Scientist: The target is a type II toxin-antitoxin system MqsR family toxin from Megamonas hypermegale: MSSIDDIEEFLCKVRVLIANNKFRFLKKRKKNMISLALLGLTPEDIPEIIAELRYENYSSGPEDDRDREDKNCIWVFGYQYEEYEIYIKLKITTEELLNISFHIAEYPMKYPHKN

The starting minibinder is: RRRRRRRDMTDAEYDAYYAAQEERDRRVIEAASQGRLYFELGGRVVIVPIDFELIRRNPELTAALMRALDDDSDEEDLELFIRLLEAAQ

A model of the two together, with the target as the first chain:
């Protein structure tokens, strides 16, 4: 579990990368695309939502990227949008902010710093 | 400076790594562009029309859809979604 200061530092980097057009979304994944359709959103709406994330939205990370042998690079956030909770998985790569997951959560998410 | 993060990937390397996941999802996304939900599980194929407004107004149905779309979904997940979909019509 990361401290509030660590989360805020990460989110500052996230906002800088978005402002510099260094953002990529994995739009060829079924849960991402079907969730956008259900929410009435398009990929162009995503950067604004991610830029609004605060430490209260933090759920977990940094965690190892299990799909690769990368260590301590995956951050997970939750975001309330209308009646839905959006599961957001982010990674800062060498060159940009990568949004791996942006889909309706399957189960209620936990927020360590919202208490 | 001695240390190199041994697992840092370029954006292109990251895209290539996820290409296999995208290939598995391609059929589902193609069907969705044609207004259909495509499921393939346990040698069984299920295709249903998408009614986004019906699904959107029913949170239990929406959650069941997300679980049925998960890579780790099983027959019970799909059966629940279909049952809830039929009940909502």
């Amino acid at each position: 579990m990361s401290s509030i200061d660590d989360i805020e530092e990460f989110l500052c980097k996230v906002r800088v990368l978005i402002a510099n057009n260094k953002f990529r979304f994995l739009k060829k994944r079924k849960k991402n695309m079907i969730s956008l359709a259900l929410l009435g959103l398009t990929p162009e709406d995503i950067p604004e939502i991610i830029a609004e994330l605060r430490y209260e939205n933090y759920s977990s990370g940094p965690e190892d990227d299990r799909d690769r042998e990368d260590k301590n690079c995956i951050w997970v956030f939750g975001y309330q949008y209308e009646e839905y909770e959006i599961y957001i998985k982010l990674k800062i790569t060498t060159e940009e902010l990568l949004n791996i997951s942006f889909h309706i959560a399957e189960y209620p998410m936990k927020y360590p710093h919202k208490n | 400076r001695r240390r190199r993060r041994r697992r840092d990937m370029t954006d292109a390397e990251y895209d290539a790594y996820y290409a296999a996941q995208e290939e598995r999802d391609r059929r589902v996304i193609e069907a969705a562009s044609q207004g259909r939900l495509y499921f393939e599980l346990g040698g069984r194929v299920v295709i249903v029309p998408i009614d986004f407004e019906l699904i959107r107004r029913n949170p239990e149905l929406t959650a069941a859809l997300m679980r049925a779309l998960d890579d780790d979904s099983d027959e019970e997940d799909l059966e629940l979604f279909i049952r809830l979909l039929e009940a909502a019509q």

Colleague: All structures and outcomes here are computed predictions about the interface, not measurements.

Scientist: What does p.Asp25His + p.Phe52Arg do to the binder?

Colleague: It is predicted to diminish binding, so the starting design stays. Asp25, in helix 2, forms a salt bridge with target Lys30 and hydrogen-bonds to its backbone. Histidine bonds to the backbone of target Lys28 instead, and the pose shifts. In helix 3, arginine keeps phenylalanine's contact with target Leu38 but loses Ala37. Either swap could be responsible.

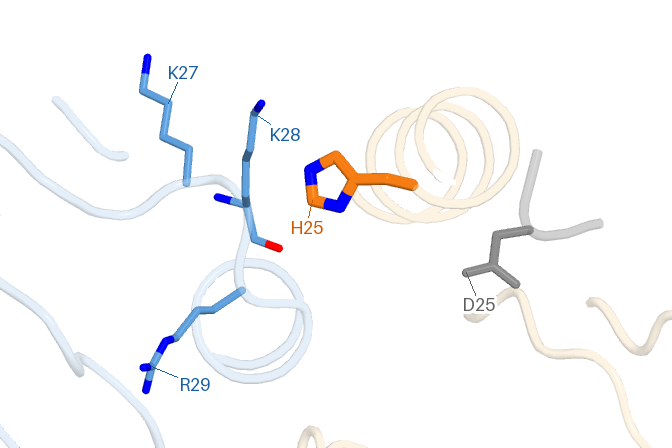
Position 25 with p.Asp25His near target Lys27, Lys28 and Arg29, the old binder overlaid on the new pose (old side chain gray, new orange, target blue). These views use one predicted model apiece and draw its polar contacts as dashes; some don't hold up in repeat predictions, and the text doesn't count them.

Scientist: And p.Asp15Trp + p.Tyr17Met, in helix 2?

Colleague: Computed binding goes down, and both are dropped. Asp15 pairs with target Arg24, which uncharged tryptophan cannot imitate, while position 17 has no lasting contact either way. The lost salt bridge may matter, though the pose also moves.

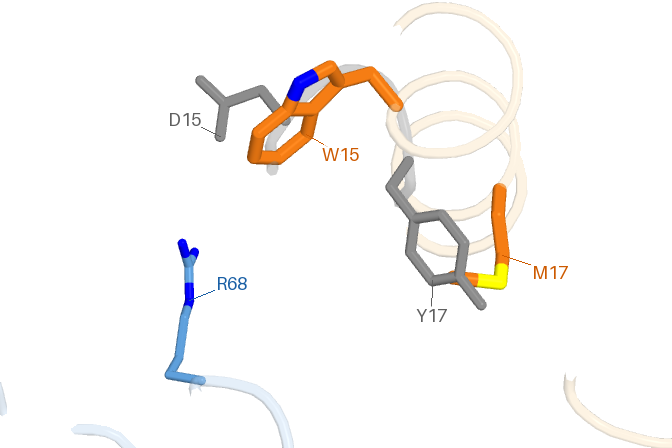
The swaps p.Asp15Trp + p.Tyr17Met with target Arg68, the old binder overlaid on the new pose.

Scientist: What about p.Tyr14Arg + p.Gln21Arg, in the same helix?

Colleague: This is predicted to boost binding and becomes the best design so far. The pose shifts, and position 14 trades packing against target Lys91 for a salt bridge with target Glu69. Gln21 hydrogen-bonds to target Arg29; arginine rests against it despite their like charges and pairs with target Asp67. Matching this acidic loop plausibly helps, though neither swap is tested alone.

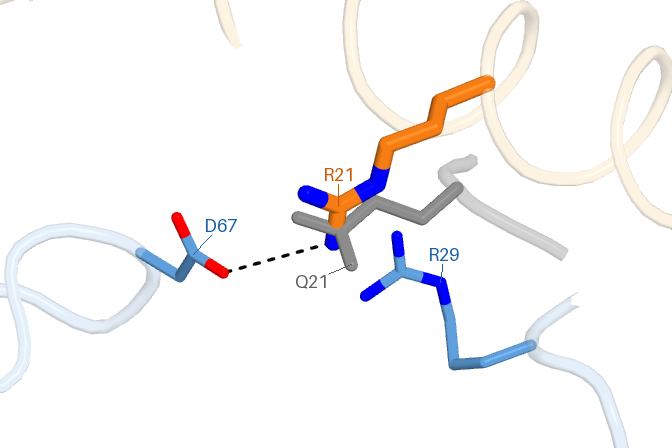
The swap p.Gln21Arg with target Arg29 and Asp67.

Scientist: From there, how does p.Asp25Leu + p.Pro59Val fare?

Colleague: It is predicted to bind far worse and is discarded. Leucine only leans on target Lys28, giving up aspartate's salt bridges with target Arg29 and Lys30 and its backbone hydrogen bond. A hydrocarbon seems ill suited to that polar site. In helix 4, valine also loses proline's contact with target Tyr84.

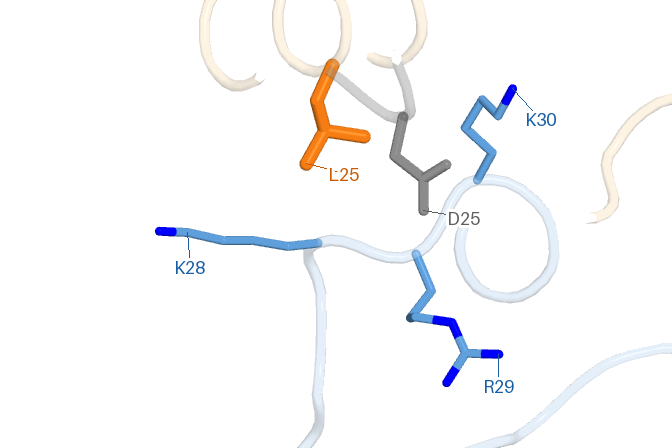
The swap p.Asp25Leu with target Lys28, Arg29 and Lys30.

Scientist: And p.Asp25Asn + p.Ile29Lys?

Colleague: Computed binding goes down sharply, so neither is kept. The variant cannot be placed reliably, leaving its contacts unknown. Ile29, in helix 2, normally lies against target Lys28, Arg29, Lys30 and Met33. Adding a positive charge there while removing a negative one could repel that basic stretch.

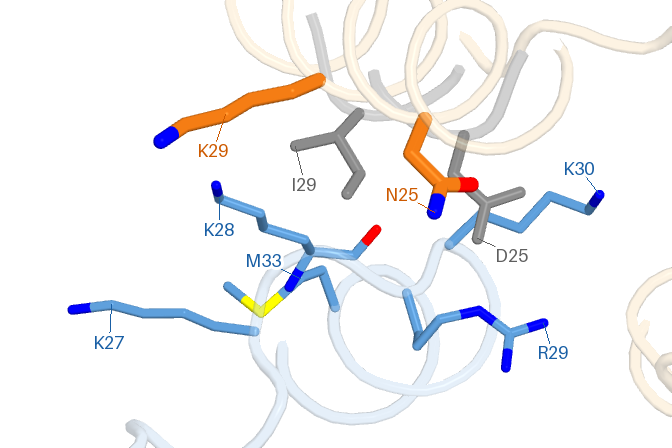
The swaps p.Asp25Asn + p.Ile29Lys overlaid on the earlier pose, with target Lys27, Lys28, Arg29, Lys30 and Met33.

Scientist: What happens with p.Glu22Asp + p.Val28Ala?

Colleague: The pair is expected to help and is carried forward. Both helix 2 side chains shrink but keep their partners: Asp22 still forms a salt bridge with target Lys28, and Ala28 still touches target Lys30. Elsewhere, binder Leu37 gains contact with target Ile34, while helix 4 loses hydrogen bonds. These contacts don't clearly explain the gain.

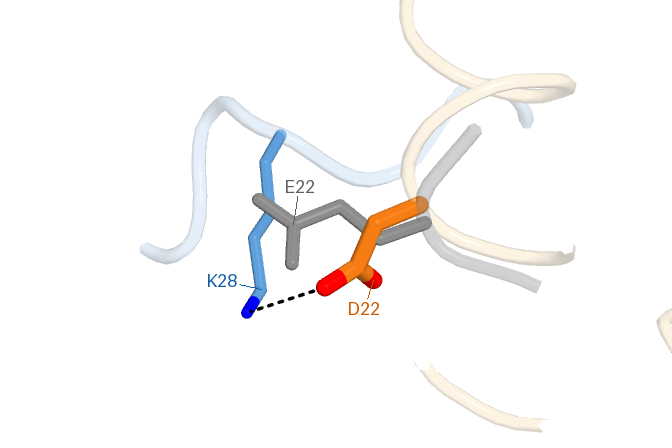
The swap p.Glu22Asp with target Lys28.

Scientist: How about p.Met66Leu + p.Leu69Gln, in helix 4?

Colleague: That is expected to hurt badly and is set aside. Met66 spans target Lys31 and Ile104, whereas leucine reaches only Ile104. Gln69 keeps the packing against target Lys30 and Ile34 and adds hydrogen bonds to Lys30, but binder Asp25 loses its salt bridge to that lysine. The new polar contacts may be a poor exchange for hydrophobic ones.

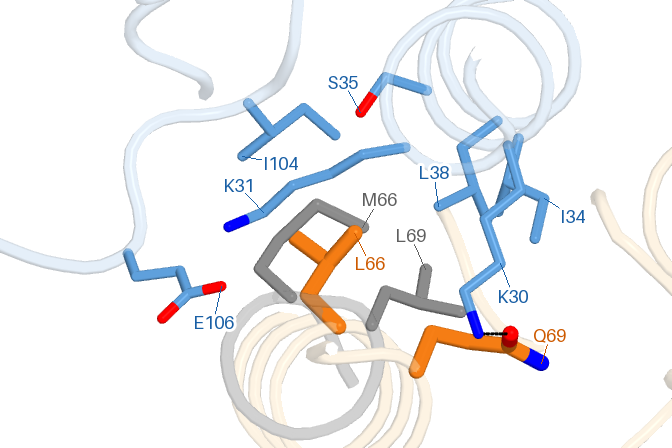
The swaps p.Met66Leu + p.Leu69Gln with target residues including Lys30, Lys31, Ile34 and Ile104.

Scientist: And p.Asp25Lys + p.Arg56Met?

Colleague: This variant is predicted to bind much worse and is dropped. No trustworthy pose emerges. Lysine would put a positive charge where aspartate pairs with target Arg29 and Lys30, suggesting repulsion. In helix 3, methionine could not reproduce the hydrogen bond from Arg56 to the backbone of target Leu38.

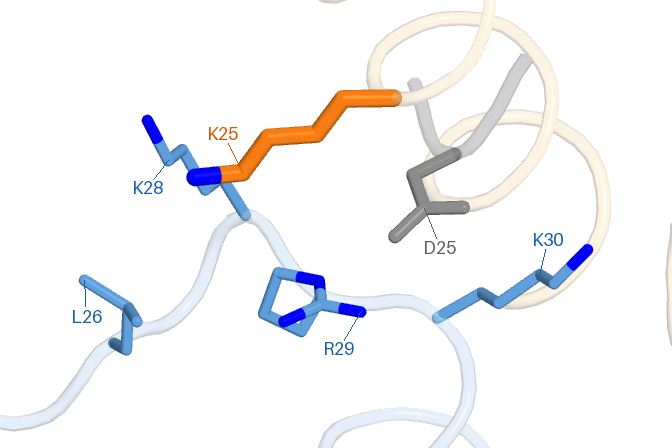
The swap p.Asp25Lys overlaid on the earlier pose, with target Leu26, Lys28, Arg29 and Lys30.

Scientist: What does p.Met66Asn + p.Leu69Gln give?

Colleague: Computed binding goes far down, and the pair is rejected. Asn66 still touches target Lys31 but replaces packing against target Ile104 with a bond to its backbone. Gln69 leaves target Ile34 for Lys31, and binder Asp25 again loses its bridge to target Lys30. Glutamine is common to both poor steps here, but position 66 also changes each time.

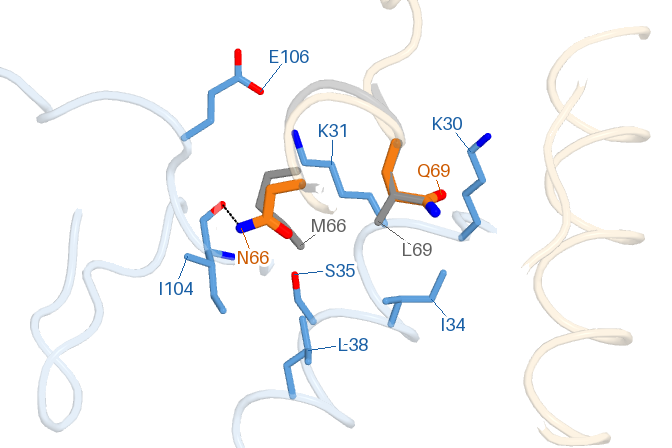
The swaps p.Met66Asn + p.Leu69Gln with target residues including Lys30, Lys31, Ile34 and Ile104.

Scientist: And p.Arg6Pro + p.Tyr18Lys?

Colleague: Predicted binding is about unchanged, so the best design so far stands. In helix 1, proline removes both a salt bridge with target Asp67 and a like-charge encounter with target Arg66, which may cancel out. In helix 2, lysine replaces tyrosine's packing and hydrogen bond to Asp67 with a bond to that residue's backbone.

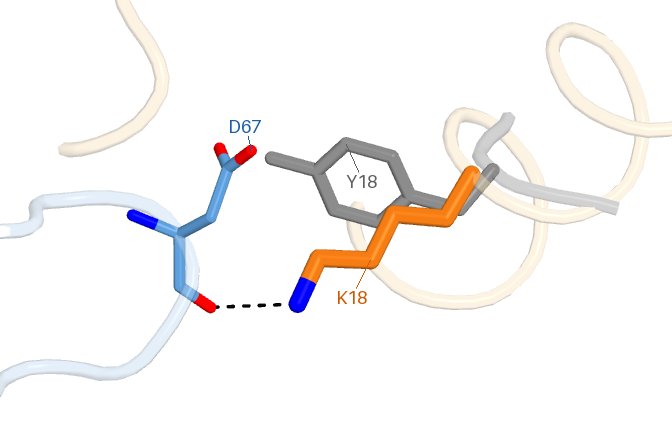
The swap p.Tyr18Lys with target Asp67.

Scientist: What about p.Asp22Tyr + p.Arg67Asn?

Colleague: It is predicted to diminish binding greatly and is not kept. Tyr22 touches target Lys28 without aspartate's salt bridge. In helix 4, Asn67 only grazes target Glu106, arginine's salt-bridge partner. Binder Tyr18 also lets go of target Asp67, so several losses may add up.

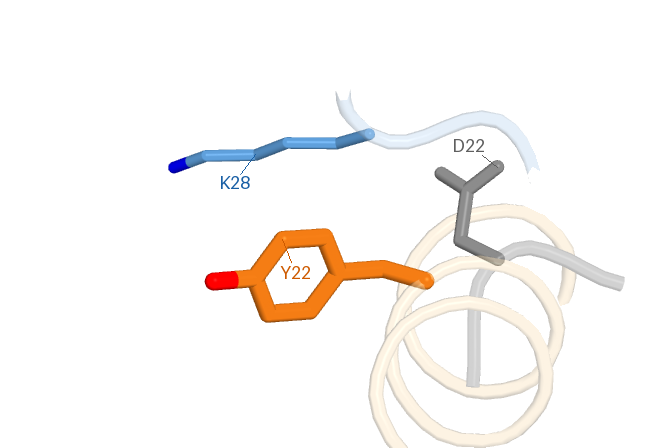
The swap p.Asp22Tyr with target Lys28.

Scientist: How does p.Arg6Tyr + p.Leu69Ile do?

Colleague: This step is expected to hurt, so it is dropped. Tyr6 merely brushes target Arg66 and Asp67, losing the salt bridge. Ile69 keeps leucine's partners and adds target Lys31, while binder Leu37 leaves target Ile34. Isoleucine's branching near the backbone may suit the helix less, but the contacts give no clear cause.

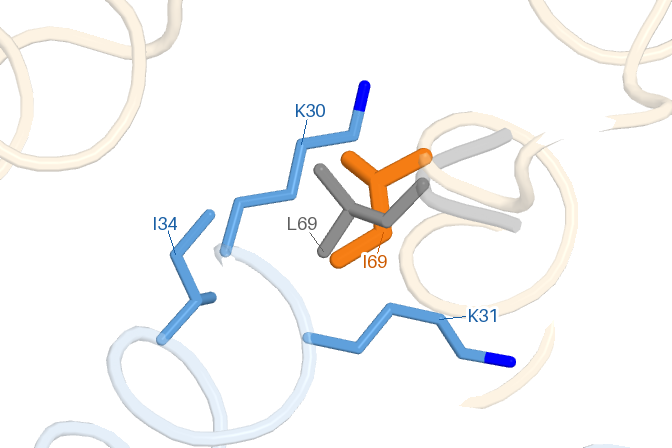
The swap p.Leu69Ile with target Lys30, Lys31 and Ile34.

Scientist: And p.Arg3Trp + p.Asp70Glu, both in loops?

Colleague: Computed binding stays about level, and neither is adopted. Arg3 sits near the like-charged target Arg66, while tryptophan finds no stable partner. Glu70, like aspartate, pairs with target Lys31 and lies near the acidic target Glu106, so the charge balance there looks similar.

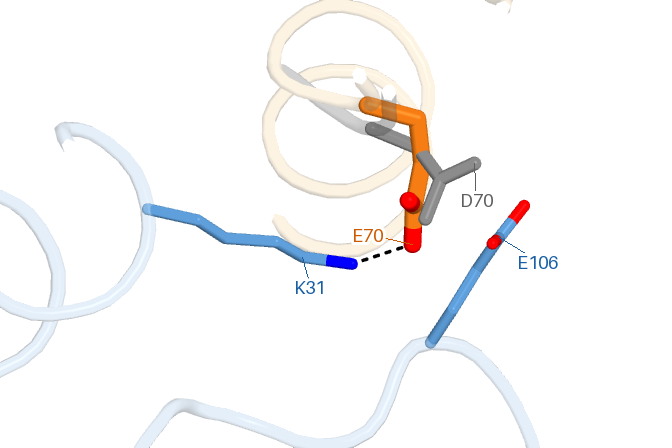
The swap p.Asp70Glu with target Lys31 and Glu106.

Scientist: What comes of p.Ile29Gln + p.Ile55Leu?

Colleague: It is predicted to bind far worse and is discarded. Its pose is too uncertain to read. Ile29 normally rests on target Lys28, Lys30 and Met33, and Ile55, in helix 3, on target Leu38. Both polar replacements at 29 coincide with an unreliable pose, suggesting a need for hydrophobic packing, though neither is isolated.

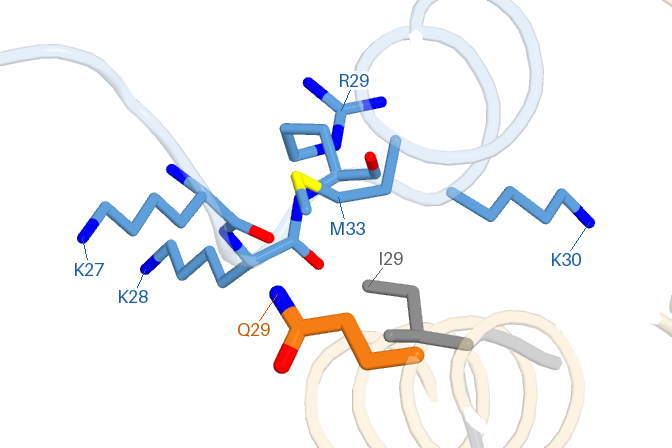
The swap p.Ile29Gln overlaid on the earlier pose, with target Lys27, Lys28, Arg29, Lys30 and Met33.

Scientist: And p.Phe52Trp + p.Leu69Tyr?

Colleague: Little change in binding is expected, so the design stays as it is. Trp52 keeps target Ala37 and Leu38 and adds Ile34; Tyr69 keeps target Lys30 and Ile34 and adds Lys31. Helix 2 loses some packing. Both sites seem to tolerate large aromatic rings.

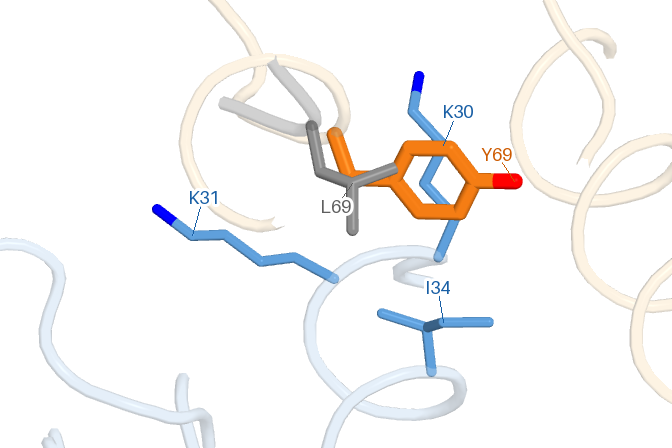
The swap p.Leu69Tyr with target Lys30, Lys31 and Ile34.

Scientist: What about p.Asp25Asn + p.Arg67Glu?

Colleague: Computed binding holds roughly steady, and the pair is not taken up. Asn25 loses the salt bridges but keeps the hydrogen bond to the backbone of target Lys30, suggesting that this bond matters more than charge. It also casts suspicion on Lys29 in the earlier asparagine variant. Glu67 turns the bridge with target Glu106 into a like-charge contact, perhaps offset by a new hydrogen bond to target Tyr107.

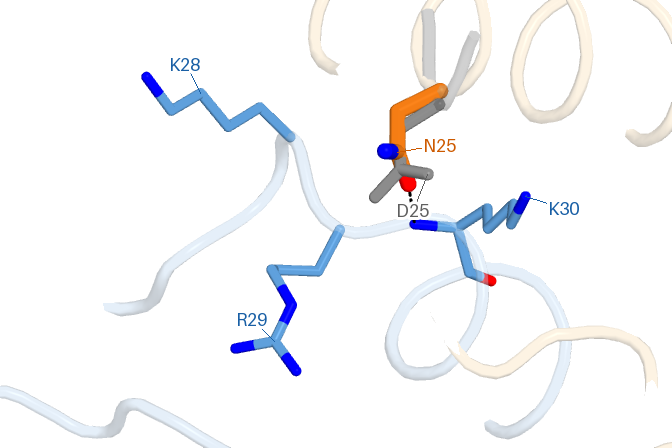
The swap p.Asp25Asn with target Lys28, Arg29 and Lys30.

Scientist: And p.Arg21Asn + p.Ala63His?

Colleague: It is predicted to bind about as well, and neither swap is kept. Asn21 loses the bridge to target Asp67 but also escapes the like charge of target Arg29. In helix 4, Ala63 skims target Glu106, and histidine adds only glancing contact with target Tyr84, Ile104 and Ala105. Gains and losses elsewhere may balance.

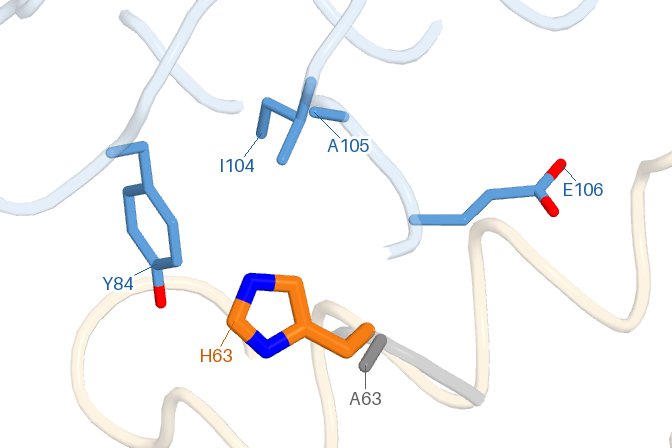
The swap p.Ala63His with target Tyr84, Ile104, Ala105 and Glu106.

Scientist: How does p.Arg7Glu + p.Thr62Ala fare?

Colleague: Computed binding goes up, making this the best design so far. Position 7, in helix 1, has no persistent contact before or after. Ala62, in helix 4, sits against target Tyr84 and Ile104 as threonine does. Its smaller size may let neighbors settle closer: binder Pro59 gains packing against target Glu83 and Tyr84, and the backbone of binder Ile55 bonds to that tyrosine. The charge reversal at 7 could also contribute.

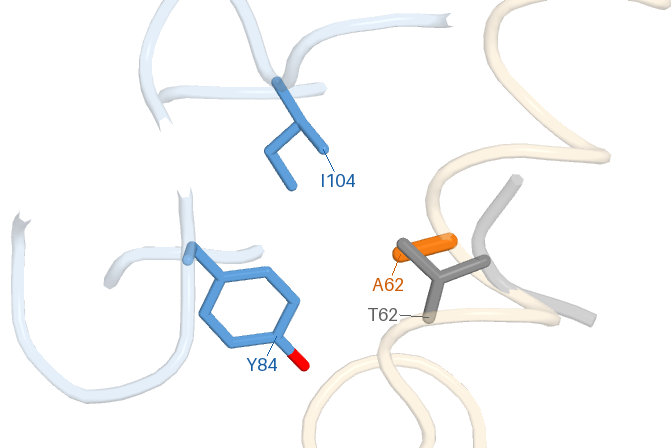
The swap p.Thr62Ala with target Tyr84 and Ile104.

Scientist: And p.Asp25Tyr + p.Pro49Ser?

Colleague: These are expected to hurt severely and are dropped. Tyr25 lies against target Arg29 and Lys30 without the salt bridges or backbone hydrogen bond, and binder Asp22 loses target Lys28. Position 49, in strand 2, has no lasting contact either way, so tyrosine is the likelier cause, though losing proline could affect the fold.

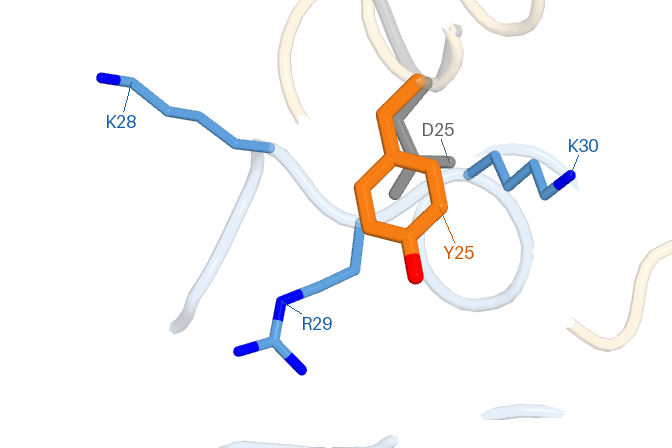
The swap p.Asp25Tyr with target Lys28, Arg29 and Lys30.

Scientist: Which design is best overall?

Colleague: The one carrying p.Arg7Glu + p.Tyr14Arg + p.Gln21Arg + p.Glu22Asp + p.Val28Ala + p.Thr62Ala, predicted to bind far better than the start: RRRRRREDMTDAERDAYYAARDERDRRAIEAASQGRLYFELGGRVVIVPIDFELIRRNPELAAALMRALDDDSDEEDLELFIRLLEAAQ

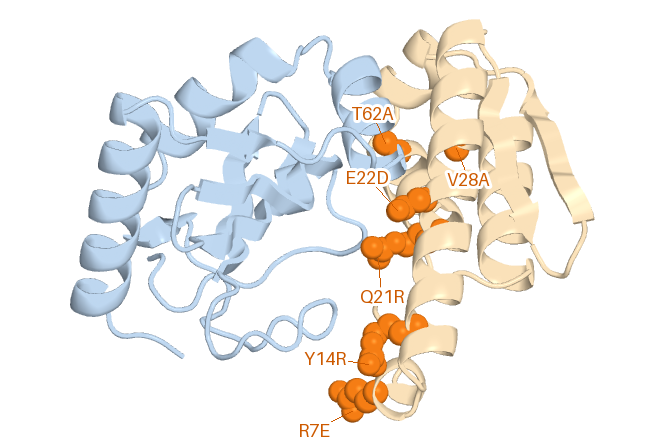
The final complex, with the target pale blue, the binder pale orange and side chains that differ from the start as orange spheres.

Scientist: So what does this target want from a binder?

Colleague: Since the swaps come in pairs, preferences at single positions are inferences. Facing the target's basic Lys28, Arg29 and Lys30, the predictions favor an acid at binder position 22, hydrophobic isoleucine at 29, and a short hydrogen-bond acceptor at 25, either aspartate or, tolerably, asparagine. Facing the target's acidic Asp67 and Glu69, they favor arginines at 14 and 21, though 21 appears replaceable.

Around target Ile34, Leu38, Tyr84 and Ile104, they favor hydrophobic binder residues: an aromatic at 52, isoleucine at 55, small alanine at 62, methionine at 66, and leucine or tyrosine at 69. They argue against bulky, hydrophobic or positive side chains at 25, polar ones at 29, losing the acid at 22, and replacing Met66 while putting glutamine at 69.